The target, a DUF4157 domain-containing protein from the DPANN group: MKIKIRYNHWLPRLFKKNGITLYPYIFIRHSEPISFKKRITHHEWIHIIQIRKKGFFQFYFKWLIELLINILKYKNYNKAYKNISYEVEAYKNMFKIKIPKKLE

The starting design, a 65-residue minibinder: DEKEKMKKMAKAFPTVKTVASEVIKDIKKKSEEDDENKEEKEEAIFSILEPLFIMQIGFDMILNQ

Predicted starting complex, target first:
Amino acid sequence: MKIKIRYNHWLPRLFKKNGITLYPYIFIRHSEPISFKKRITHHEWIHIIQIRKKGFFQFYFKWLIELLINILKYKNYNKAYKNISYEVEAYKNMFKIKIPKKLE
Amino acid sequence: DEKEKMKKMAKAFPTVKTVASEVIKDIKKKSEEDDENKEEKEEAIFSILEPLFIMQIGFDMILNQ
């Protein structure tokens, strides 16, 4: 399945995020490209890899369950988000991975 | 891709939506009582809604065929 990147998209704006993964799409809030390093796109590409390994539903279910548990555990919502296991992995590896540029 | 795992998640999804809705209501109540960290509270609400939206689309595509 081809992975598609869409820029200046309404979906990230709706959820107040810079990027959203909706397999097989990566949606970016900003117009093309606002960063030569493409950190947001790299982060969302890690989620594509995670979904391919774990499955669509298991990825999003675990992500949500952990967020809900973390909100109950932490007083800081940003900390709750950053301690989701899939997010920890994504932030750790987003600087180390290359996106296939030839795929649309 | 385990068929039983997907069936379990589909059965659990309404309950997860209910729990998420209650968490959202609690965040909104706290935001109305205190303007501190209003932006962060909104981000939390939308971070809950995003996977709910995505999973709902996924279940609709698979279960409605």

The site is largely hydrophobic. The binder's first helix lies along target F57, F61, L64, I65, L68, I71 and Y77. Its second helix shares much of that surface and also reaches target F15, K16, K17, I20, L22 and Y60. All structures and binding effects here are computed, not measured.

## Trial 1: E42D and I48V

Binder E42 forms a salt bridge with target K16, and binder I48 rests against target L68 and I71. Can E42D and I48V together be regarded as beneficial? No, they are predicted to be inconsequential, so the starting design remains the running best. D42 keeps the salt bridge, V48 loses I71, and binder E40 loses its backbone hydrogen bonds to the target. The interface seems to tolerate this modest trimming.

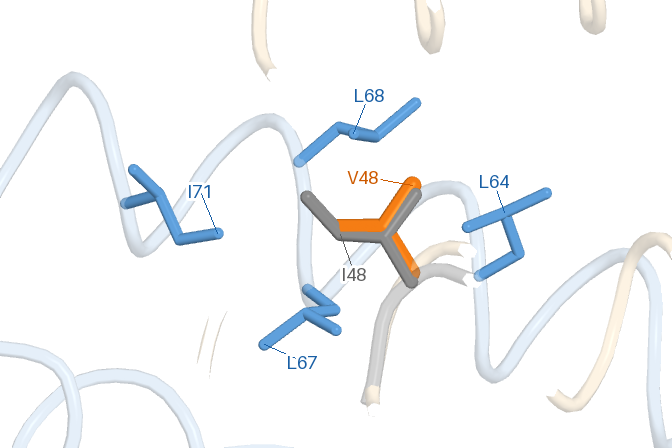
I48V beside target L64, L67, L68 and I71, with the old side chain gray, the new one orange and target residues blue. The close-ups each come from a single predicted structure, whose polar contacts are dashed; only those that persist from model to model count as bonds in the text.

## Trial 2: G58M

Binder G58 only grazes target F56 and F57. With G58M, would the complex be more or less stable? Less stable, by prediction. Methionine does meet both rings, but it may crowd a close approach that glycine allows.

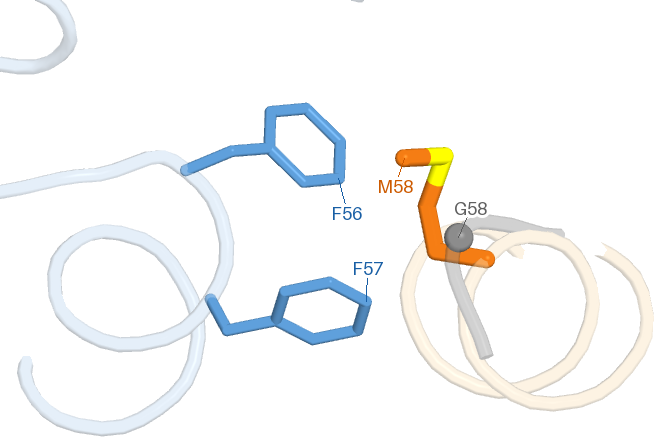
G58M with target F56 and F57.

## Trial 3: E50Y

Binder E50 touches target F15 and I20 and forms a salt bridge with target K17. Does E50Y strengthen, weaken or preserve binding? It preserves it, by this estimate, and is not kept. Tyrosine gives up the salt bridge, adds target L22, Y60 and W63, and hydrogen-bonds to the backbone of target T21. Binder F53 meanwhile leaves target F15, so gains and losses may cancel.

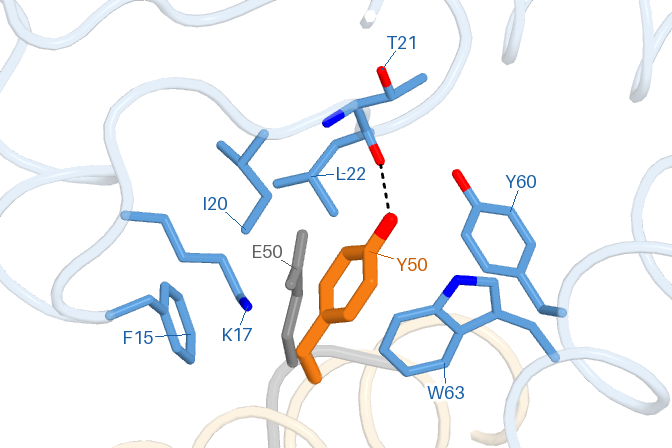
E50Y among target F15, K17, I20, T21, L22, Y60 and W63.

## Trial 4: E50D

What happens if binder E50, with its contacts to target F15, K17 and I20, is shortened by E50D? Predicted binding gets weaker. Aspartate keeps the salt bridge and F15 but no longer reaches I20, suggesting that nonpolar reach matters here.

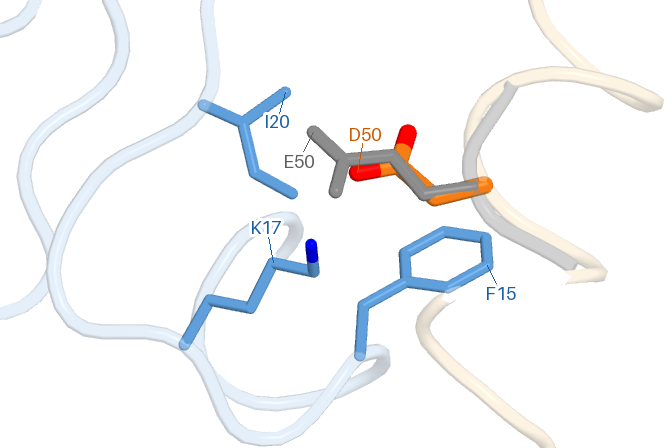
E50D with target F15, K17 and I20.

## Trial 5: G58S

Is G58S beneficial, where the binder's glycine skims target F56 and F57? No, it is predicted to be detrimental. Serine touches both rings, as methionine did. That side chains so different both fare worse suggests there is little room here.

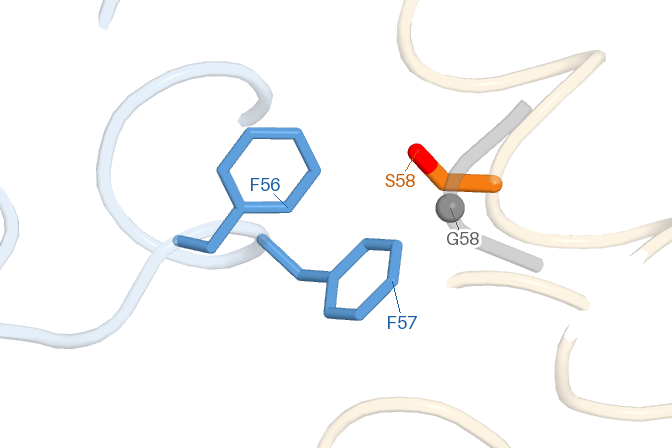
G58S with target F56 and F57.

## Trial 6: I54P

Binder I54 sits against target L22, F56 and Y60. Would I54P make the complex more or less stable? Far less stable, in the prediction, with no reliable placement of the binder. Proline cannot donate a backbone hydrogen bond and probably distorts the second helix.

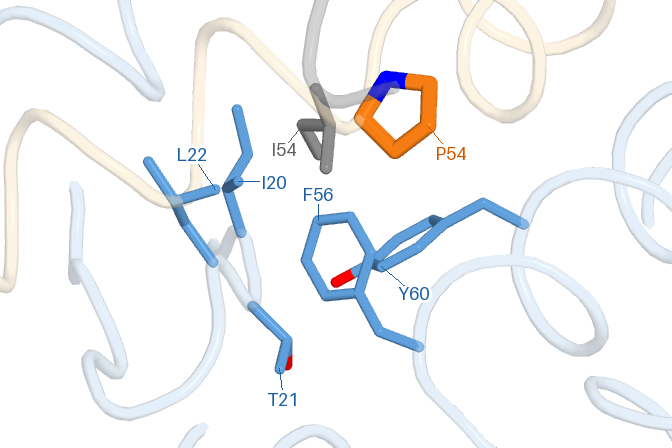
I54P laid onto the earlier design's pose, near target I20, T21, L22, F56 and Y60.

## Trial 7: F53Y

Binder F53 leans on target F15. What is the best estimate of how F53Y affects binding? It is predicted to preserve it, and the running best is unchanged. The ring still meets F15, and the added hydroxyl has no evident partner.

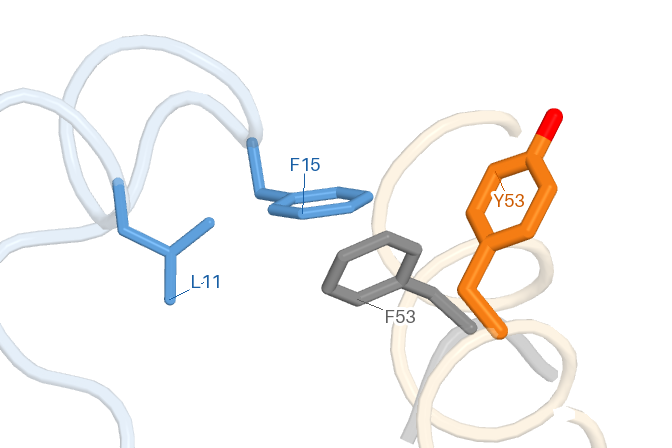
F53Y with target L11 and F15.

## Trial 8: E50M

Binder E50 still spans target F15, K17 and I20. What happens with E50M? Predicted binding improves, and this becomes the running best. Methionine touches the same residues without the salt bridge. A flexible nonpolar chain probably suits this greasy patch better than an acid does, and may settle in more easily than tyrosine's rigid ring.

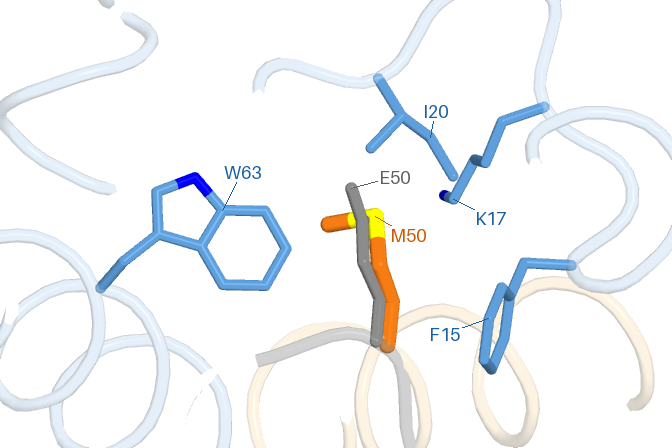
E50M with target F15, K17, I20 and W63.

## Trial 9: M55F

Binder M55 nestles among target Y60, F61 and L64. Does M55F help the binder engage? No, it is predicted to be highly detrimental. Phenylalanine trades L64 for target F57, while binder L49 and F53 lose target F15 and binder M50 loses target K17. The stiff ring may push the helix out of its seat.

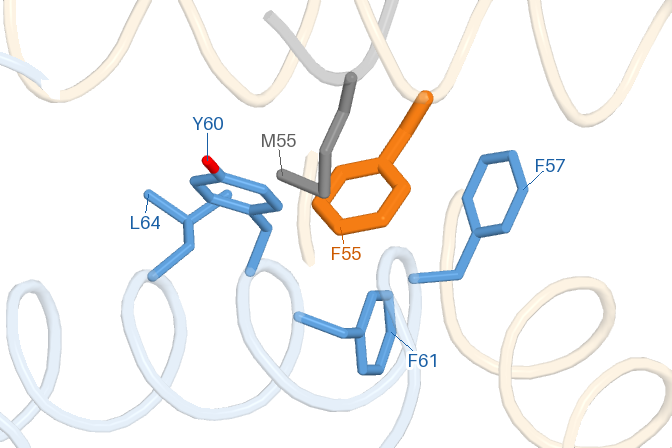
M55F among target F57, Y60, F61 and L64.

## Trial 10: E40D

Binder E40 lies against target Y77 and, in the starting design, hydrogen-bonds to the backbone of target Y77 and N78. Would E40D leave the complex more or less stable? About equally stable, as modelled, and it is not carried forward. Aspartate loses those bonds and hardly reaches Y77, so they appear to contribute little.

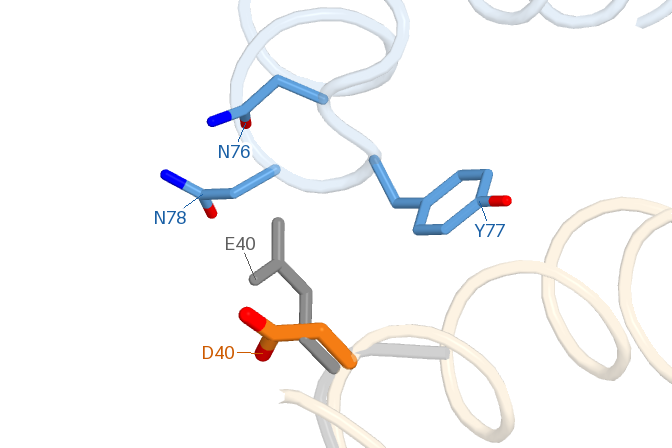
E40D with target N76, Y77 and N78.

## Trial 11: A20M

In the binder's first helix, A20 touches target L68. Does A20M strengthen, weaken or preserve binding? It weakens it, by this estimate. Methionine adds target L64, but binder V16 loses target L64 and I65, and binder V23 loses target I71. The longer chain probably props its neighbors away from the surface.

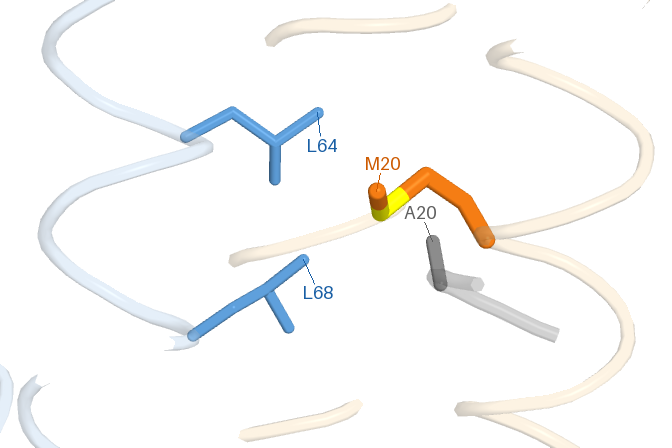
A20M with target L64 and L68.

## Trial 12: F46I and L49A

Binder F46 covers target F15 and K16, and binder L49 also meets F15. What happens with F46I and L49A together? Binding is predicted to weaken. I46 keeps both partners, but A49 has no lasting contact, and binder F53 also slips off F15. Thinner coverage of that ring may be the cost, though neither substitution is tested alone.

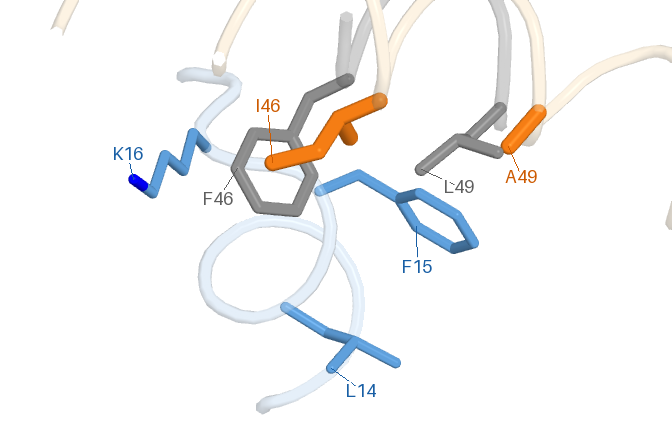
F46I and L49A with target L14, F15 and K16.

## Trial 13: F46M and L49K

Again, binder F46 touches target F15 and K16, and binder L49 touches F15. Can F46M with L49K be regarded as beneficial? Yes, by prediction, and both join E50M in the running best. M46 keeps both partners and K49 still meets F15, presumably through its hydrocarbon stem. Long, flexible chains may fit around the ring better, but the credit belongs to the pair.

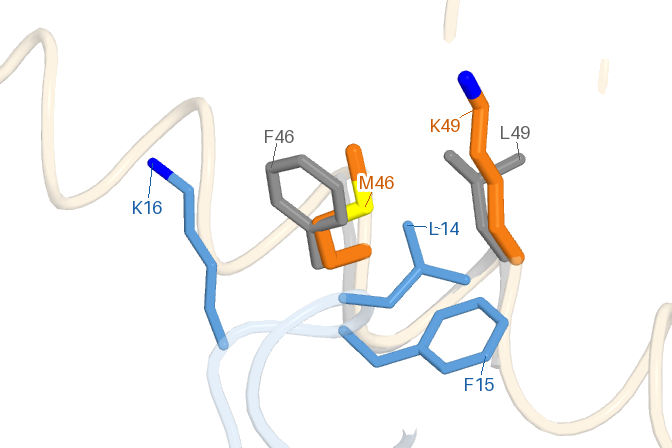
F46M and L49K with target L14, F15 and K16.

## Trial 14: F53P and I54W

Binder F53 contacts target F15, and binder I54 contacts target L22, F56 and Y60. With F53P and I54W, would the complex be more or less stable? It is predicted to be much less stable, and no trustworthy bound structure emerges. Proline could disrupt the helix, tryptophan could overfill the space, or both.

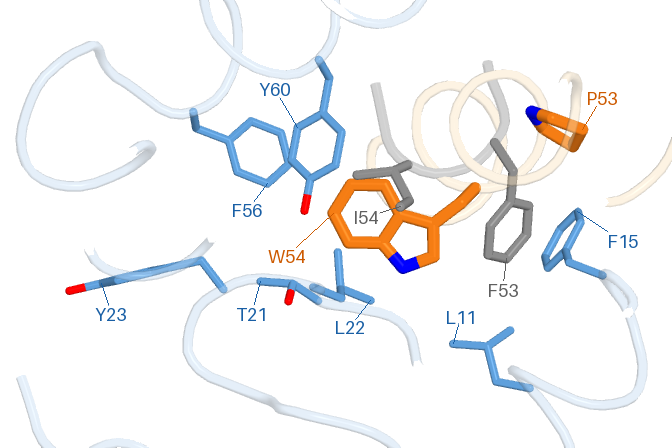
F53P and I54W laid onto the earlier design's pose, near target F15, L22, F56 and Y60.

## Trial 15: I54A

How does I54A affect binding, given binder I54's contacts with target L22, F56 and Y60? It strengthens it, by this estimate, and is added to the running best. Alanine retains only Y60, and binder M50 loses target K17, I20 and W63. However, binder F53 gains target L22 and binder I48 gains target L64. A small residue that, unlike proline, favors a helix may let the binder settle more comfortably.

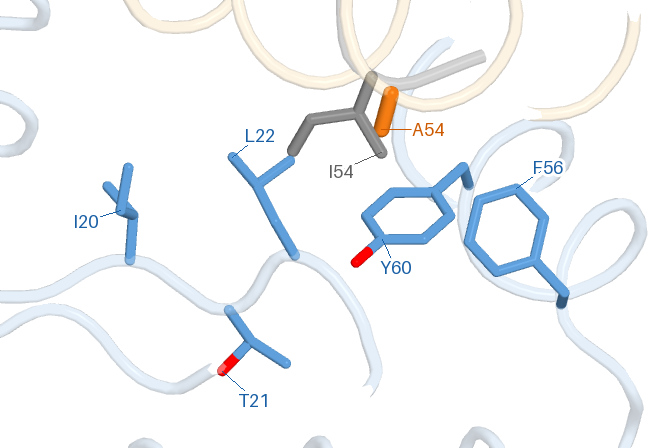
I54A with target I20, T21, L22, F56 and Y60.

## Trial 16: M46A and G58A

Binder M46 rests on target F15 and K16, while binder G58 just brushes target F56 and F57. What happens with M46A and G58A? Predicted binding gets weaker. Each alanine contacts the same target residues as its predecessor. Crowding at 58 would fit the earlier trials, but the loss of bulk at 46 could also be responsible.

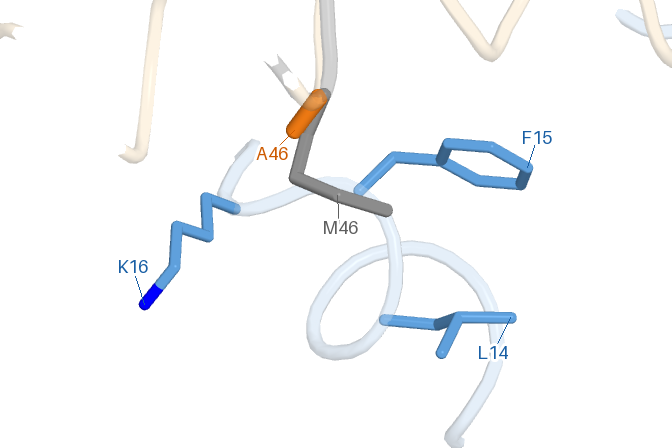
M46A with target L14, F15 and K16.

## Trial 17: E40L

Binder E40 now touches target Y77 and hydrogen-bonds to the backbone of target N78. Is E40L beneficial? No, it is expected to be detrimental. Leucine keeps Y77 without the hydrogen bond. Binder I27 and K41 lose that tyrosine, while binder S47 gains it. Since aspartate was tolerated without the bond, the rearrangement around Y77 is the likelier cause.

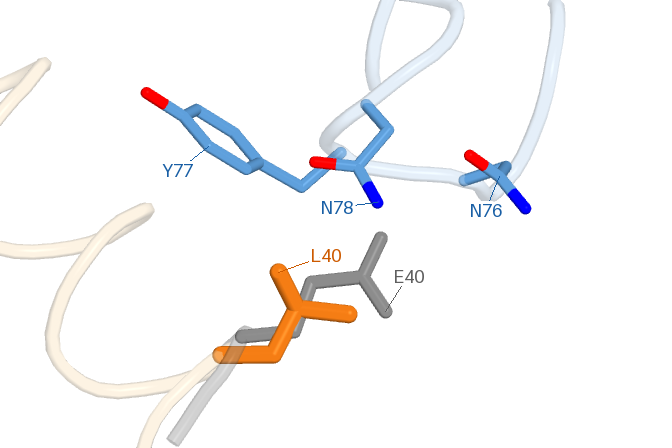
E40L with target N76, Y77 and N78.

## Trial 18: K41E

Binder K41 lies against target Y77. Would K41E make the complex more or less stable? Less stable, as computed. Glutamate makes no persistent target contact, binder I27 loses Y77, and binder E43 and S47 meet it instead. As with E40L, the original arrangement around the tyrosine seems preferable, perhaps because lysine's long stem helps hold the ring.

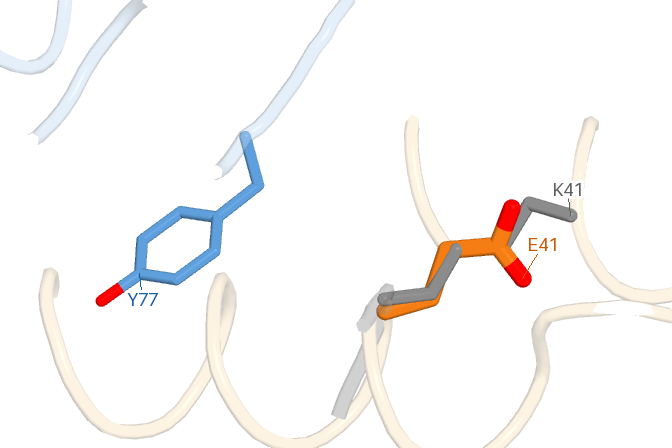
K41E with target Y77.

## What the target wants

The best design overall carries F46M, L49K, E50M and I54A: DEKEKMKKMAKAFPTVKTVASEVIKDIKKKSEEDDENKEEKEEAIMSIKMPLFAMQIGFDMILNQ

It is predicted to bind far better than the starting design, with a confidently modelled interface.

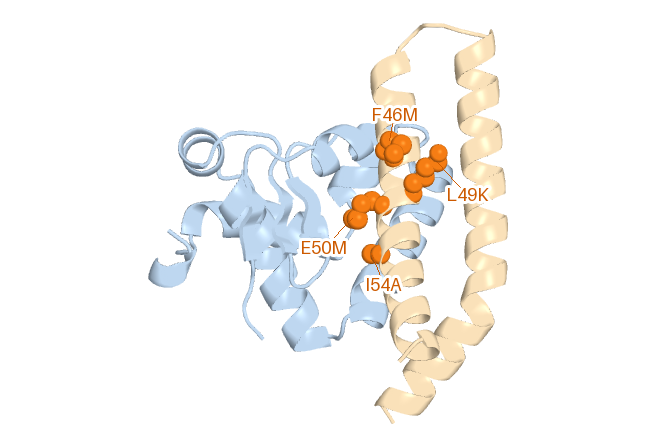
The final complex, with the target pale blue, the binder pale orange and side chains that differ from the start as orange spheres.

The predictions favor a hydrophobic interface with carefully sized side chains. Binder M6, M9, F59 and I62 gather around target F57, while binder V16, V23, I48, P51 and L52 cover the stretch from target Y60 to I71. Most of these go untested. Beside them, binder position 55 prefers methionine to phenylalanine for meeting target Y60 and F61.

Around target F15, the predictions favor flexible chains: methionine at binder position 50, and methionine at 46 paired with lysine at 49. Either phenylalanine or tyrosine serves at 53. Elsewhere small residues do better, with alanine at binder positions 20 and 54 and glycine at 58. Near target Y77, they favor keeping binder K41 and an acidic residue at 40.

The things to avoid, by these predictions, are proline at binder position 54, added bulk at 20, 55 or 58, and rearranging the residues around target Y77. Extra contacts alone are a poor guide, since a side chain that touches more of the target can cost its neighbors their hold.